Client: The target is a Roadblock/LAMTOR2 domain-containing protein from Pseudomonadota: MAGRVRSILRNLQASSAHIEACAVVTLDGLLIASVMSDEVNADRFAAMCASLLTLASRAAQEIARGDLRQIILDGSEGQMLLTHAGGCGVLAVAGRPTAQLGKLILDARSTARELAELEG

The starting nanobody, numbered sequentially along its chain, is: QVQLVETGGGLVQPGGSLKLSCAASGSTSGIFGMGWYRQAPGKQRELVATMFSLGITYSEDSVKGRFTISRDNAKNTVYLQMNSLKPEDTAVYYCNADGAGYSLLDYWGQGTQVTVSS

A model of the two together, with the target as the first chain:
Amino acid sequence: MAGRVRSILRNLQASSAHIEACAVVTLDGLLIASVMSDEVNADRFAAMCASLLTLASRAAQEIARGDLRQIILDGSEGQMLLTHAGGCGVLAVAGRPTAQLGKLILDARSTARELAELEG
Amino acid sequence: QVQLVETGGGLVQPGGSLKLSCAASGSTSGIFGMGWYRQAPGKQRELVATMFSLGITYSEDSVKGRFTISRDNAKNTVYLQMNSLKPEDTAVYYCNADGAGYSLLDYWGQGTQVTVSS
């Protein structure tokens, strides 16, 4: 499972020069696979991603926004997307400052569909 | 279920224009994004342009500046305005709708032929 997930993530990064990092984490906050800098603490990052998605989902329900579609983190050094990846859990995709947000969303959604197919 | 119906294809001379329409019907409240792909004979289907629910768009470099995607939310319809058409734009154009939330299914129309030739 982890090897297939990592292959999908490497293909995502290889197909888009504007993607800086990506990871798949469980809803419990455990890292399944990542393509990211060694300077990032991967276990802490995974826990943060899972917590963000859970809290955002609860916030969306609290004010009647329905099911959470995605989280967009708009930082001074670029954007990061968090989205569901089916049974694999959470997909995180970080773009370089030059990345177009629409391309990041497109790539993340396509990758999430590919990850969801691994369960079946 | 979502059904997608494309219209607006046809035969046009190089430099001409066409406007494609894709109307969505059925369970449309779950649509996250809508867009256009195209497939020329013997080639893989490729993205042309897409629009997500927040109005965020993306277009492939080969069509930037020539094609414009737009949406009429009241009609659940997405449009592709194609200007300055070239012979290499000849293809079957497919509408795609991306499902929201935990639904990672997408939906495809039957396609509409666009032919650019003298």

Consultant: All structures and binding outcomes here are computed, not measured.

Client: What does D98E/D106N do to the starting design?

Consultant: Predicted affinity decreases. These CDR3 aspartates form salt bridges with the target, D98 to R109 and R113, and D106 to R113. Glutamate keeps the charge but lengthens the side chain, while asparagine is neutral. Either could upset the pairing, but the variant has no reliable pose to examine.

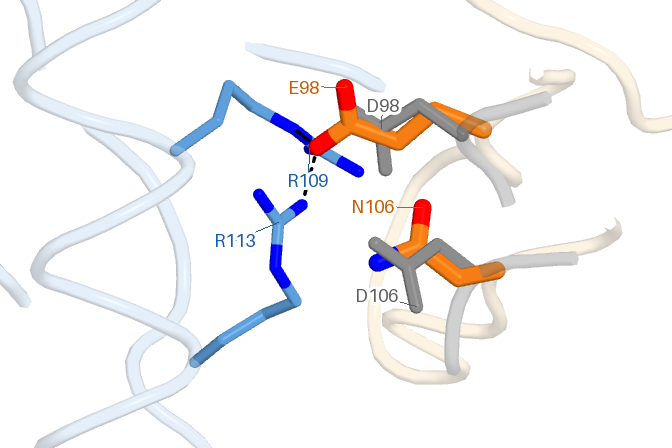
D98E/D106N beside target R109 and R113, with old side chains gray, new ones orange and target residues blue. Dashes in these pictures mark polar contacts in a single prediction; the text follows the consensus of the predictions, so the two can differ.

Client: What about S53A/Y58W, in CDR2?

Consultant: This lowers predicted affinity. S53 hydrogen-bonds to target R69, and Y58 lies against target Q100, G102, K103 and L106. Alanine lacks the hydroxyl for that bond, and tryptophan may be too bulky, though the new placement is uncertain.

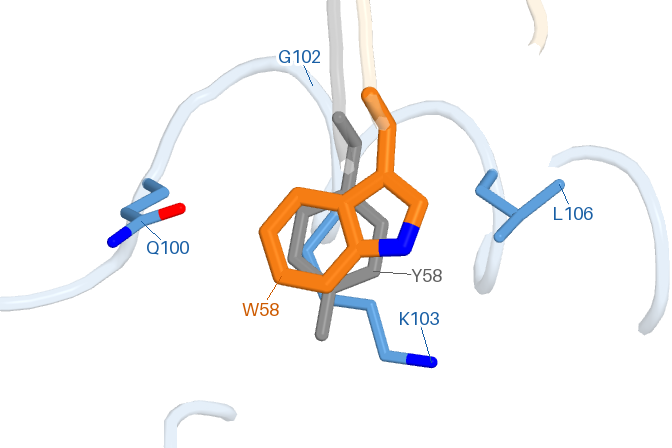
Y58W with target Q100, G102, K103 and L106.

Client: And T50V/Y58R, also in CDR2?

Consultant: Predicted affinity drops sharply, and no dependable pose emerges. T50 only grazes target L106. Arginine at 58 replaces a well-packed ring with a positive charge near target K103, a plausible cause, although I cannot separate it from the valine.

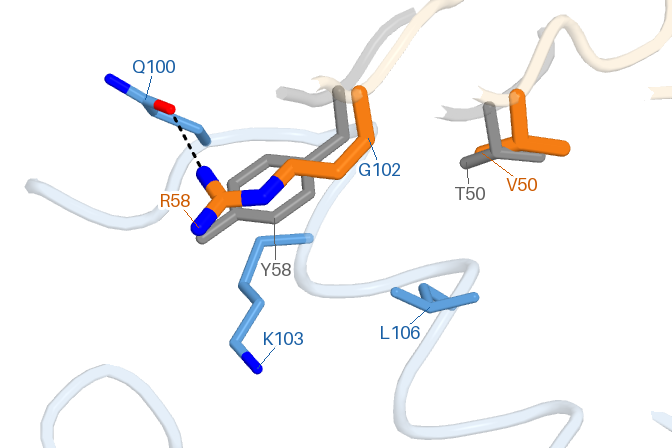
T50V/Y58R with target Q100, G102, K103 and L106.

Client: How does S29G/I56L fare?

Consultant: Predicted affinity goes down. S29 in CDR1 just brushes target R69, while I56 in CDR2 rests on target L101 and I105. Leucine is equally hydrophobic but branches differently, and glycine may loosen its loop. Without a trustworthy pose, both explanations are tentative.

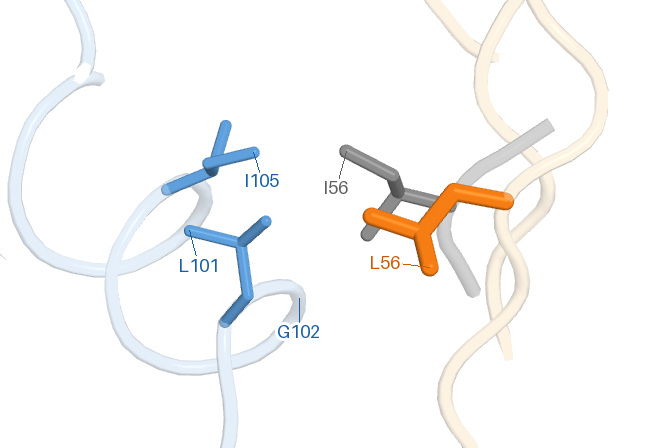
I56L with target L101, G102 and I105.

Client: What happens with F32I/D106S?

Consultant: There is a large decrease in predicted affinity. F32 in CDR1 packs against target R69, Q70, I105 and R109, and isoleucine offers less surface. Serine also removes the charge that pairs D106 with target R113. The variant cannot be placed with confidence.

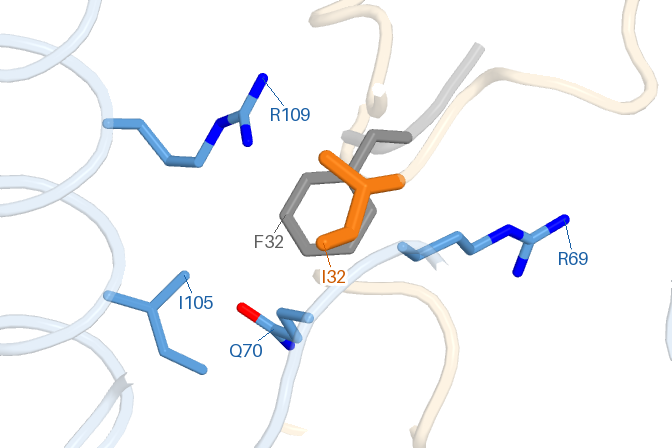
F32I with target R69, Q70, I105 and R109.

Client: And F32R/D106T at those same positions?

Consultant: Predicted affinity again falls steeply, with no convincing pose. Arginine would sit by target R69 and R109, and threonine cannot form the salt bridge to target R113. I infer that adding positive charge while removing negative charge suits this arginine-rich surface poorly.

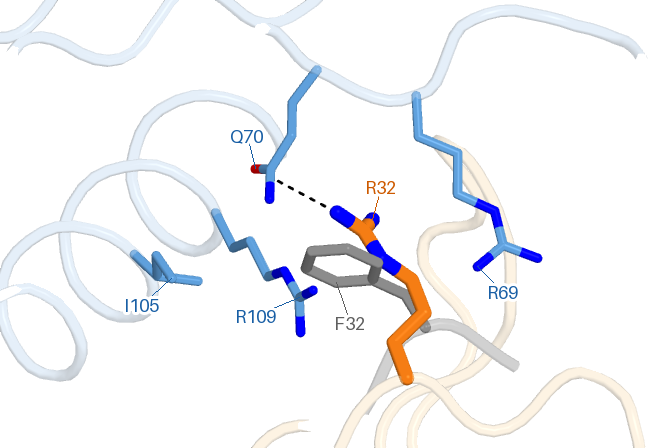
F32R with target R69, Q70, I105 and R109.

Client: What does A100P/Y102T do in CDR3?

Consultant: Predicted affinity increases, so this becomes the working design. A100 packs against target R69, whereas proline only skims target R109. Threonine keeps the tyrosine's packing on target H84 but loses the hydrogen bond to it, and binder L104 gains contact with target A116. These contacts do not clearly explain the gain, though proline might steady the loop.

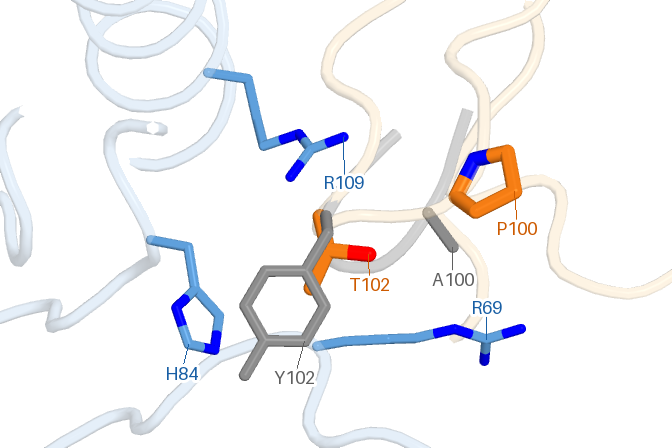
A100P/Y102T with target R69, H84 and R109.

Client: Building on that, what about F32D/T57I?

Consultant: Predicted affinity rises, and both edits join the working design. Aspartate gives up the ring's contacts with target Q70 and I105 but forms salt bridges to both R69 and R109. Position 57 in CDR2 hardly meets target G102 with either side chain. Charge pairing is therefore the likelier reason, though no variant isolates it.

Nearby, binder T50, F52 and P100 gain packing on target L106, R109 and R69, respectively. Binder I56 leaves target I105, L104 leaves target A85, and G99 loses its backbone hydrogen bond to target R109.

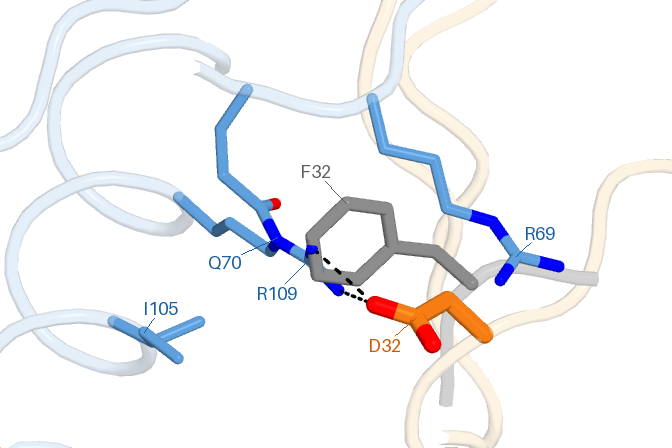
F32D with target R69, Q70, I105 and R109.

Client: How does I56S/D106T compare?

Consultant: It brings a large decrease in predicted affinity and leaves the pose unresolved. Serine removes the hydrophobic side chain that covers target L101, and threonine removes the charge facing target R113. Every variant so far that replaces D106 does worse, but always with a second edit.

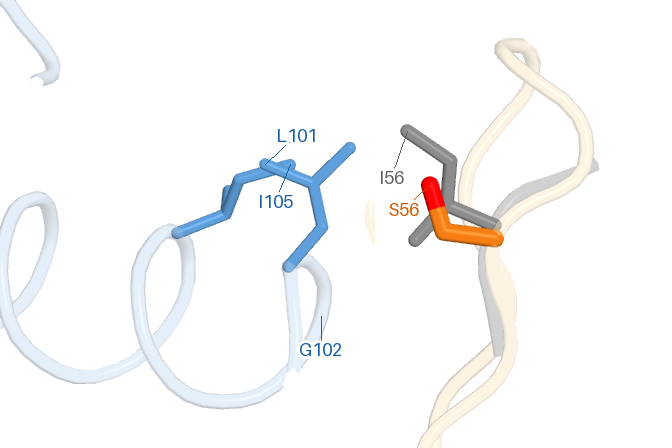
I56S with target L101, G102 and I105.

Client: What about T50S/G99V?

Consultant: Predicted affinity increases, and the working design takes both edits. Serine packs against target L106 as threonine does, and position 99 in CDR3 makes no lasting target contact before or after. Binder T102 gains packing on target D67, while L104 regains target A85 and loses R113. The edited residues' own contacts do not explain the gain, so the effect may come through loop shape.

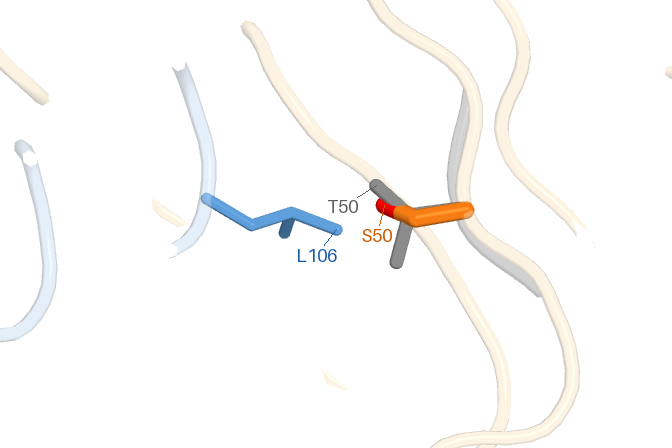
T50S with target L106.

Client: What is the result of G30V/L104R?

Consultant: Predicted affinity decreases greatly. L104 in CDR3 sits on target A85 and A112, whereas arginine merely grazes target R113. That small nonpolar patch probably suits leucine better than a positive charge. In CDR1, G30 only brushes target R69. Valine gains a backbone hydrogen bond to it, but binder I31 loses its own. Binder D32 and F52 also lose packing on target R109 and G102, respectively.

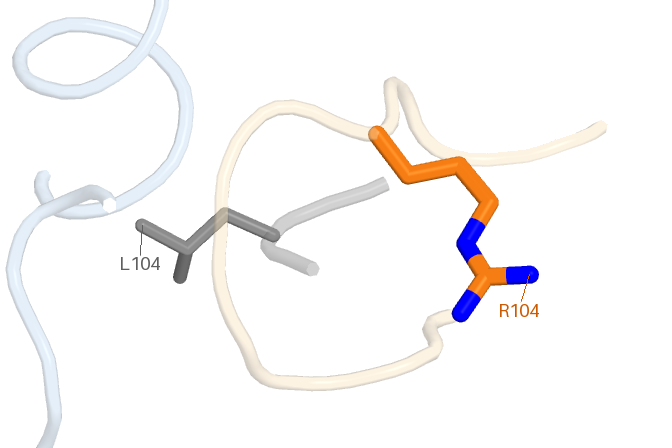
L104R, with the old binder overlaid on the new pose and no target residue near enough to draw.

Client: And G30N/F52A?

Consultant: That pair decreases predicted affinity. F52 in CDR2 covers G102, I105, L106 and R109 on a target helix, and alanine keeps none of those contacts. Asparagine at 30 loses the faint touch on target R69, and binder D32 stops packing against target R109. The missing aromatic surface seems the likelier cause.

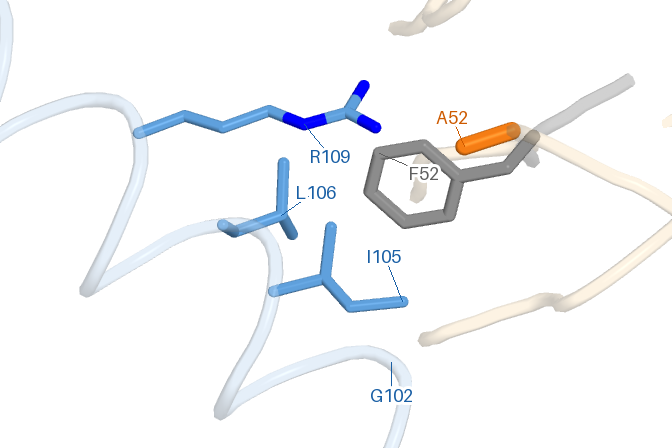
F52A with target G102, I105, L106 and R109.

Client: What does G101A/L105F do in CDR3?

Consultant: Predicted affinity declines. Binder G101 lies lightly against target D67, L68, R69 and H84. Alanine packs on D67, but neighbouring binder T102 loses its packing and its backbone and side-chain hydrogen bonds there. Position 105 only skims target R113 either way. Even a methyl group at 101 may disturb this stretch of loop.

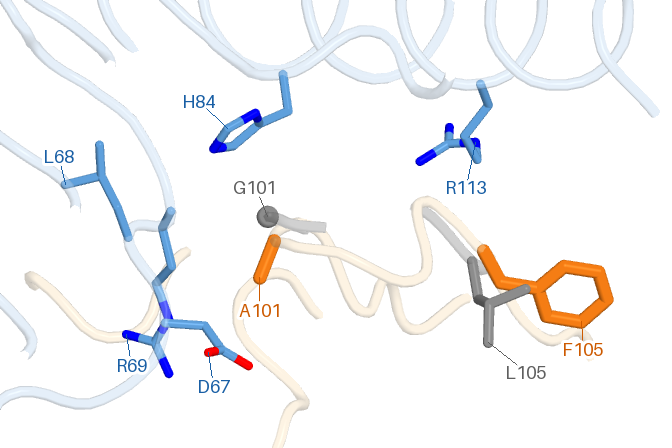
G101A/L105F with target D67, L68, R69, H84 and R113.

Client: How about D32E/Y58R?

Consultant: Predicted affinity falls a long way, with no credible pose. Glutamate keeps the charge that pairs with target R69 and R109 but changes its reach. Arginine again removes the ring lying on target Q100, G102, K103 and L106. Both variants containing Y58R fall steeply, which casts suspicion on it without clearing glutamate.

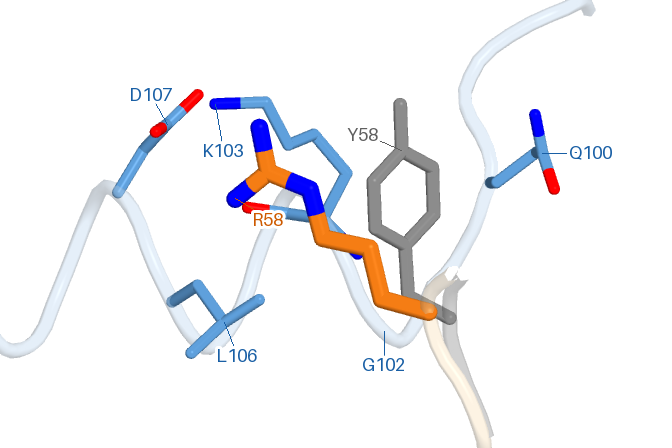
Y58R overlaid on the earlier design's pose, with target Q100, G102, K103, L106 and D107.

Client: And G101N/T102Y?

Consultant: The result is a decrease in predicted affinity. Asparagine retains only a light touch on target D67. The restored tyrosine just reaches target G86, giving up threonine's hydrogen bonds to D67 and its packing on D67 and H84. Either edit could be displacing the loop.

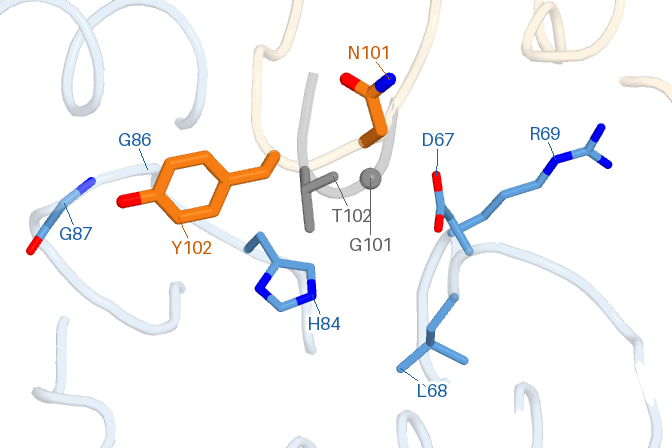
G101N/T102Y with target D67, L68, R69, H84, G86 and G87.

Client: What happens with G101R/L105K?

Consultant: Predicted affinity decreases. Arginine forms a salt bridge with target D67, and binder D98 regains one with target R113, which lysine, like leucine, scarcely touches. However, binder T102 loses its backbone bond and packing with D67, and binder I31 loses its backbone bond to target R69. The new charge pairs apparently do not repay those losses.

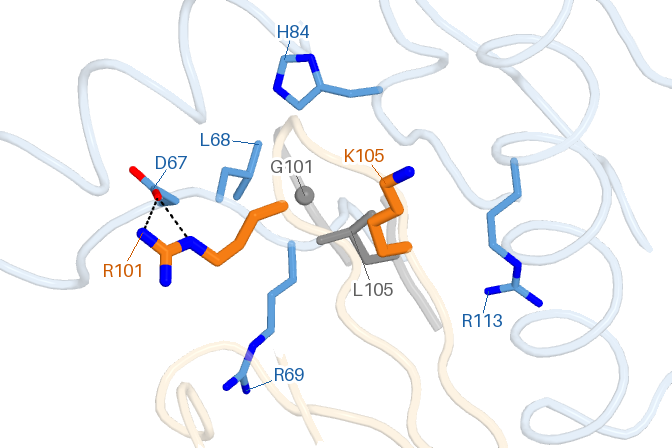
G101R/L105K with target D67, L68, R69, H84 and R113.

Client: What about T28I/T102R?

Consultant: Predicted affinity is essentially unchanged, so the working design stands. Position 28 in CDR1 has no stable target contact with either residue. Arginine at 102 keeps the backbone bond to target D67 and the packing on H84, while a salt bridge replaces threonine's side-chain hydrogen bond and packing with D67. That looks like an even trade, and suggests a long side chain can fit here.

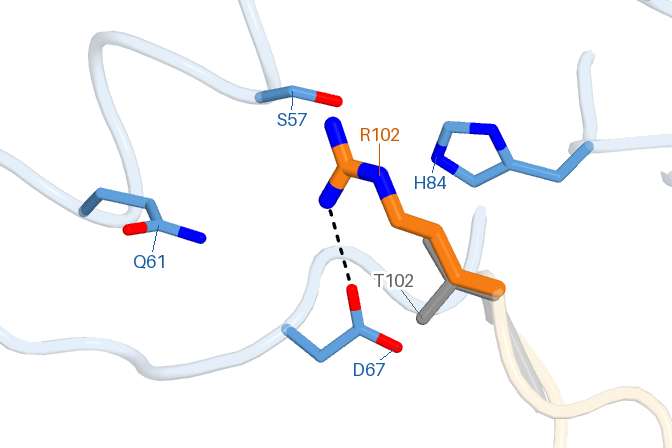
T102R with target S57, Q61, D67 and H84.

Client: Which design is best overall?

Consultant: The one carrying F32D/T50S/T57I/G99V/A100P/Y102T. Its predicted affinity is far higher than the starting design's, and its interface is modelled with confidence. Its sequence is: QVQLVETGGGLVQPGGSLKLSCAASGSTSGIDGMGWYRQAPGKQRELVASMFSLGIIYSEDSVKGRFTISRDNAKNTVYLQMNSLKPEDTAVYYCNADVPGTSLLDYWGQGTQVTVSS

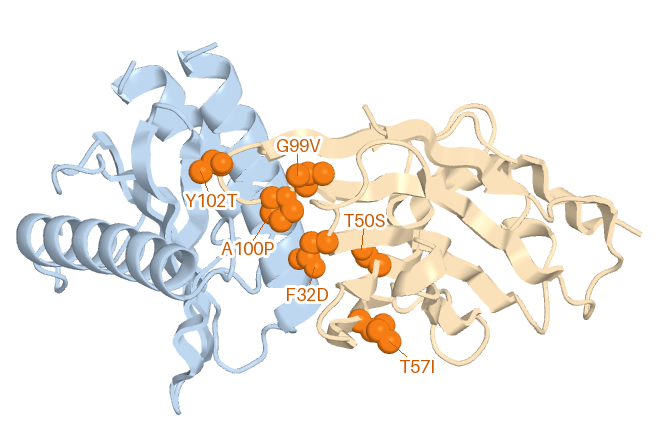
The final complex, with the target pale blue, the binder pale orange and side chains differing from the start as orange spheres.

Client: What does this target want from a binder?

Consultant: The predictions favor acidic side chains facing its arginines: binder D32 to target R69 and R109, D98 to R109, and D106 to R113. Target R69 also takes hydrogen bonds from binder S53 and the I31 backbone.

They favor aromatic and hydrophobic cover around the target helix bearing L101, G102, I105 and L106, supplied by binder F52, Y58, I56 and framework L47, with S50 alongside. In CDR3, they favor leucine at 104 against target A85 and A112, proline at 100, glycine at 101, and threonine or arginine at 102 with its backbone bonded to target D67.

They weigh against arginine at binder positions 32, 58 or 104, neutralizing D106, shrinking F52 or I56, and adding a side chain at 101. Because the edits come in pairs, each single-position preference remains an inference.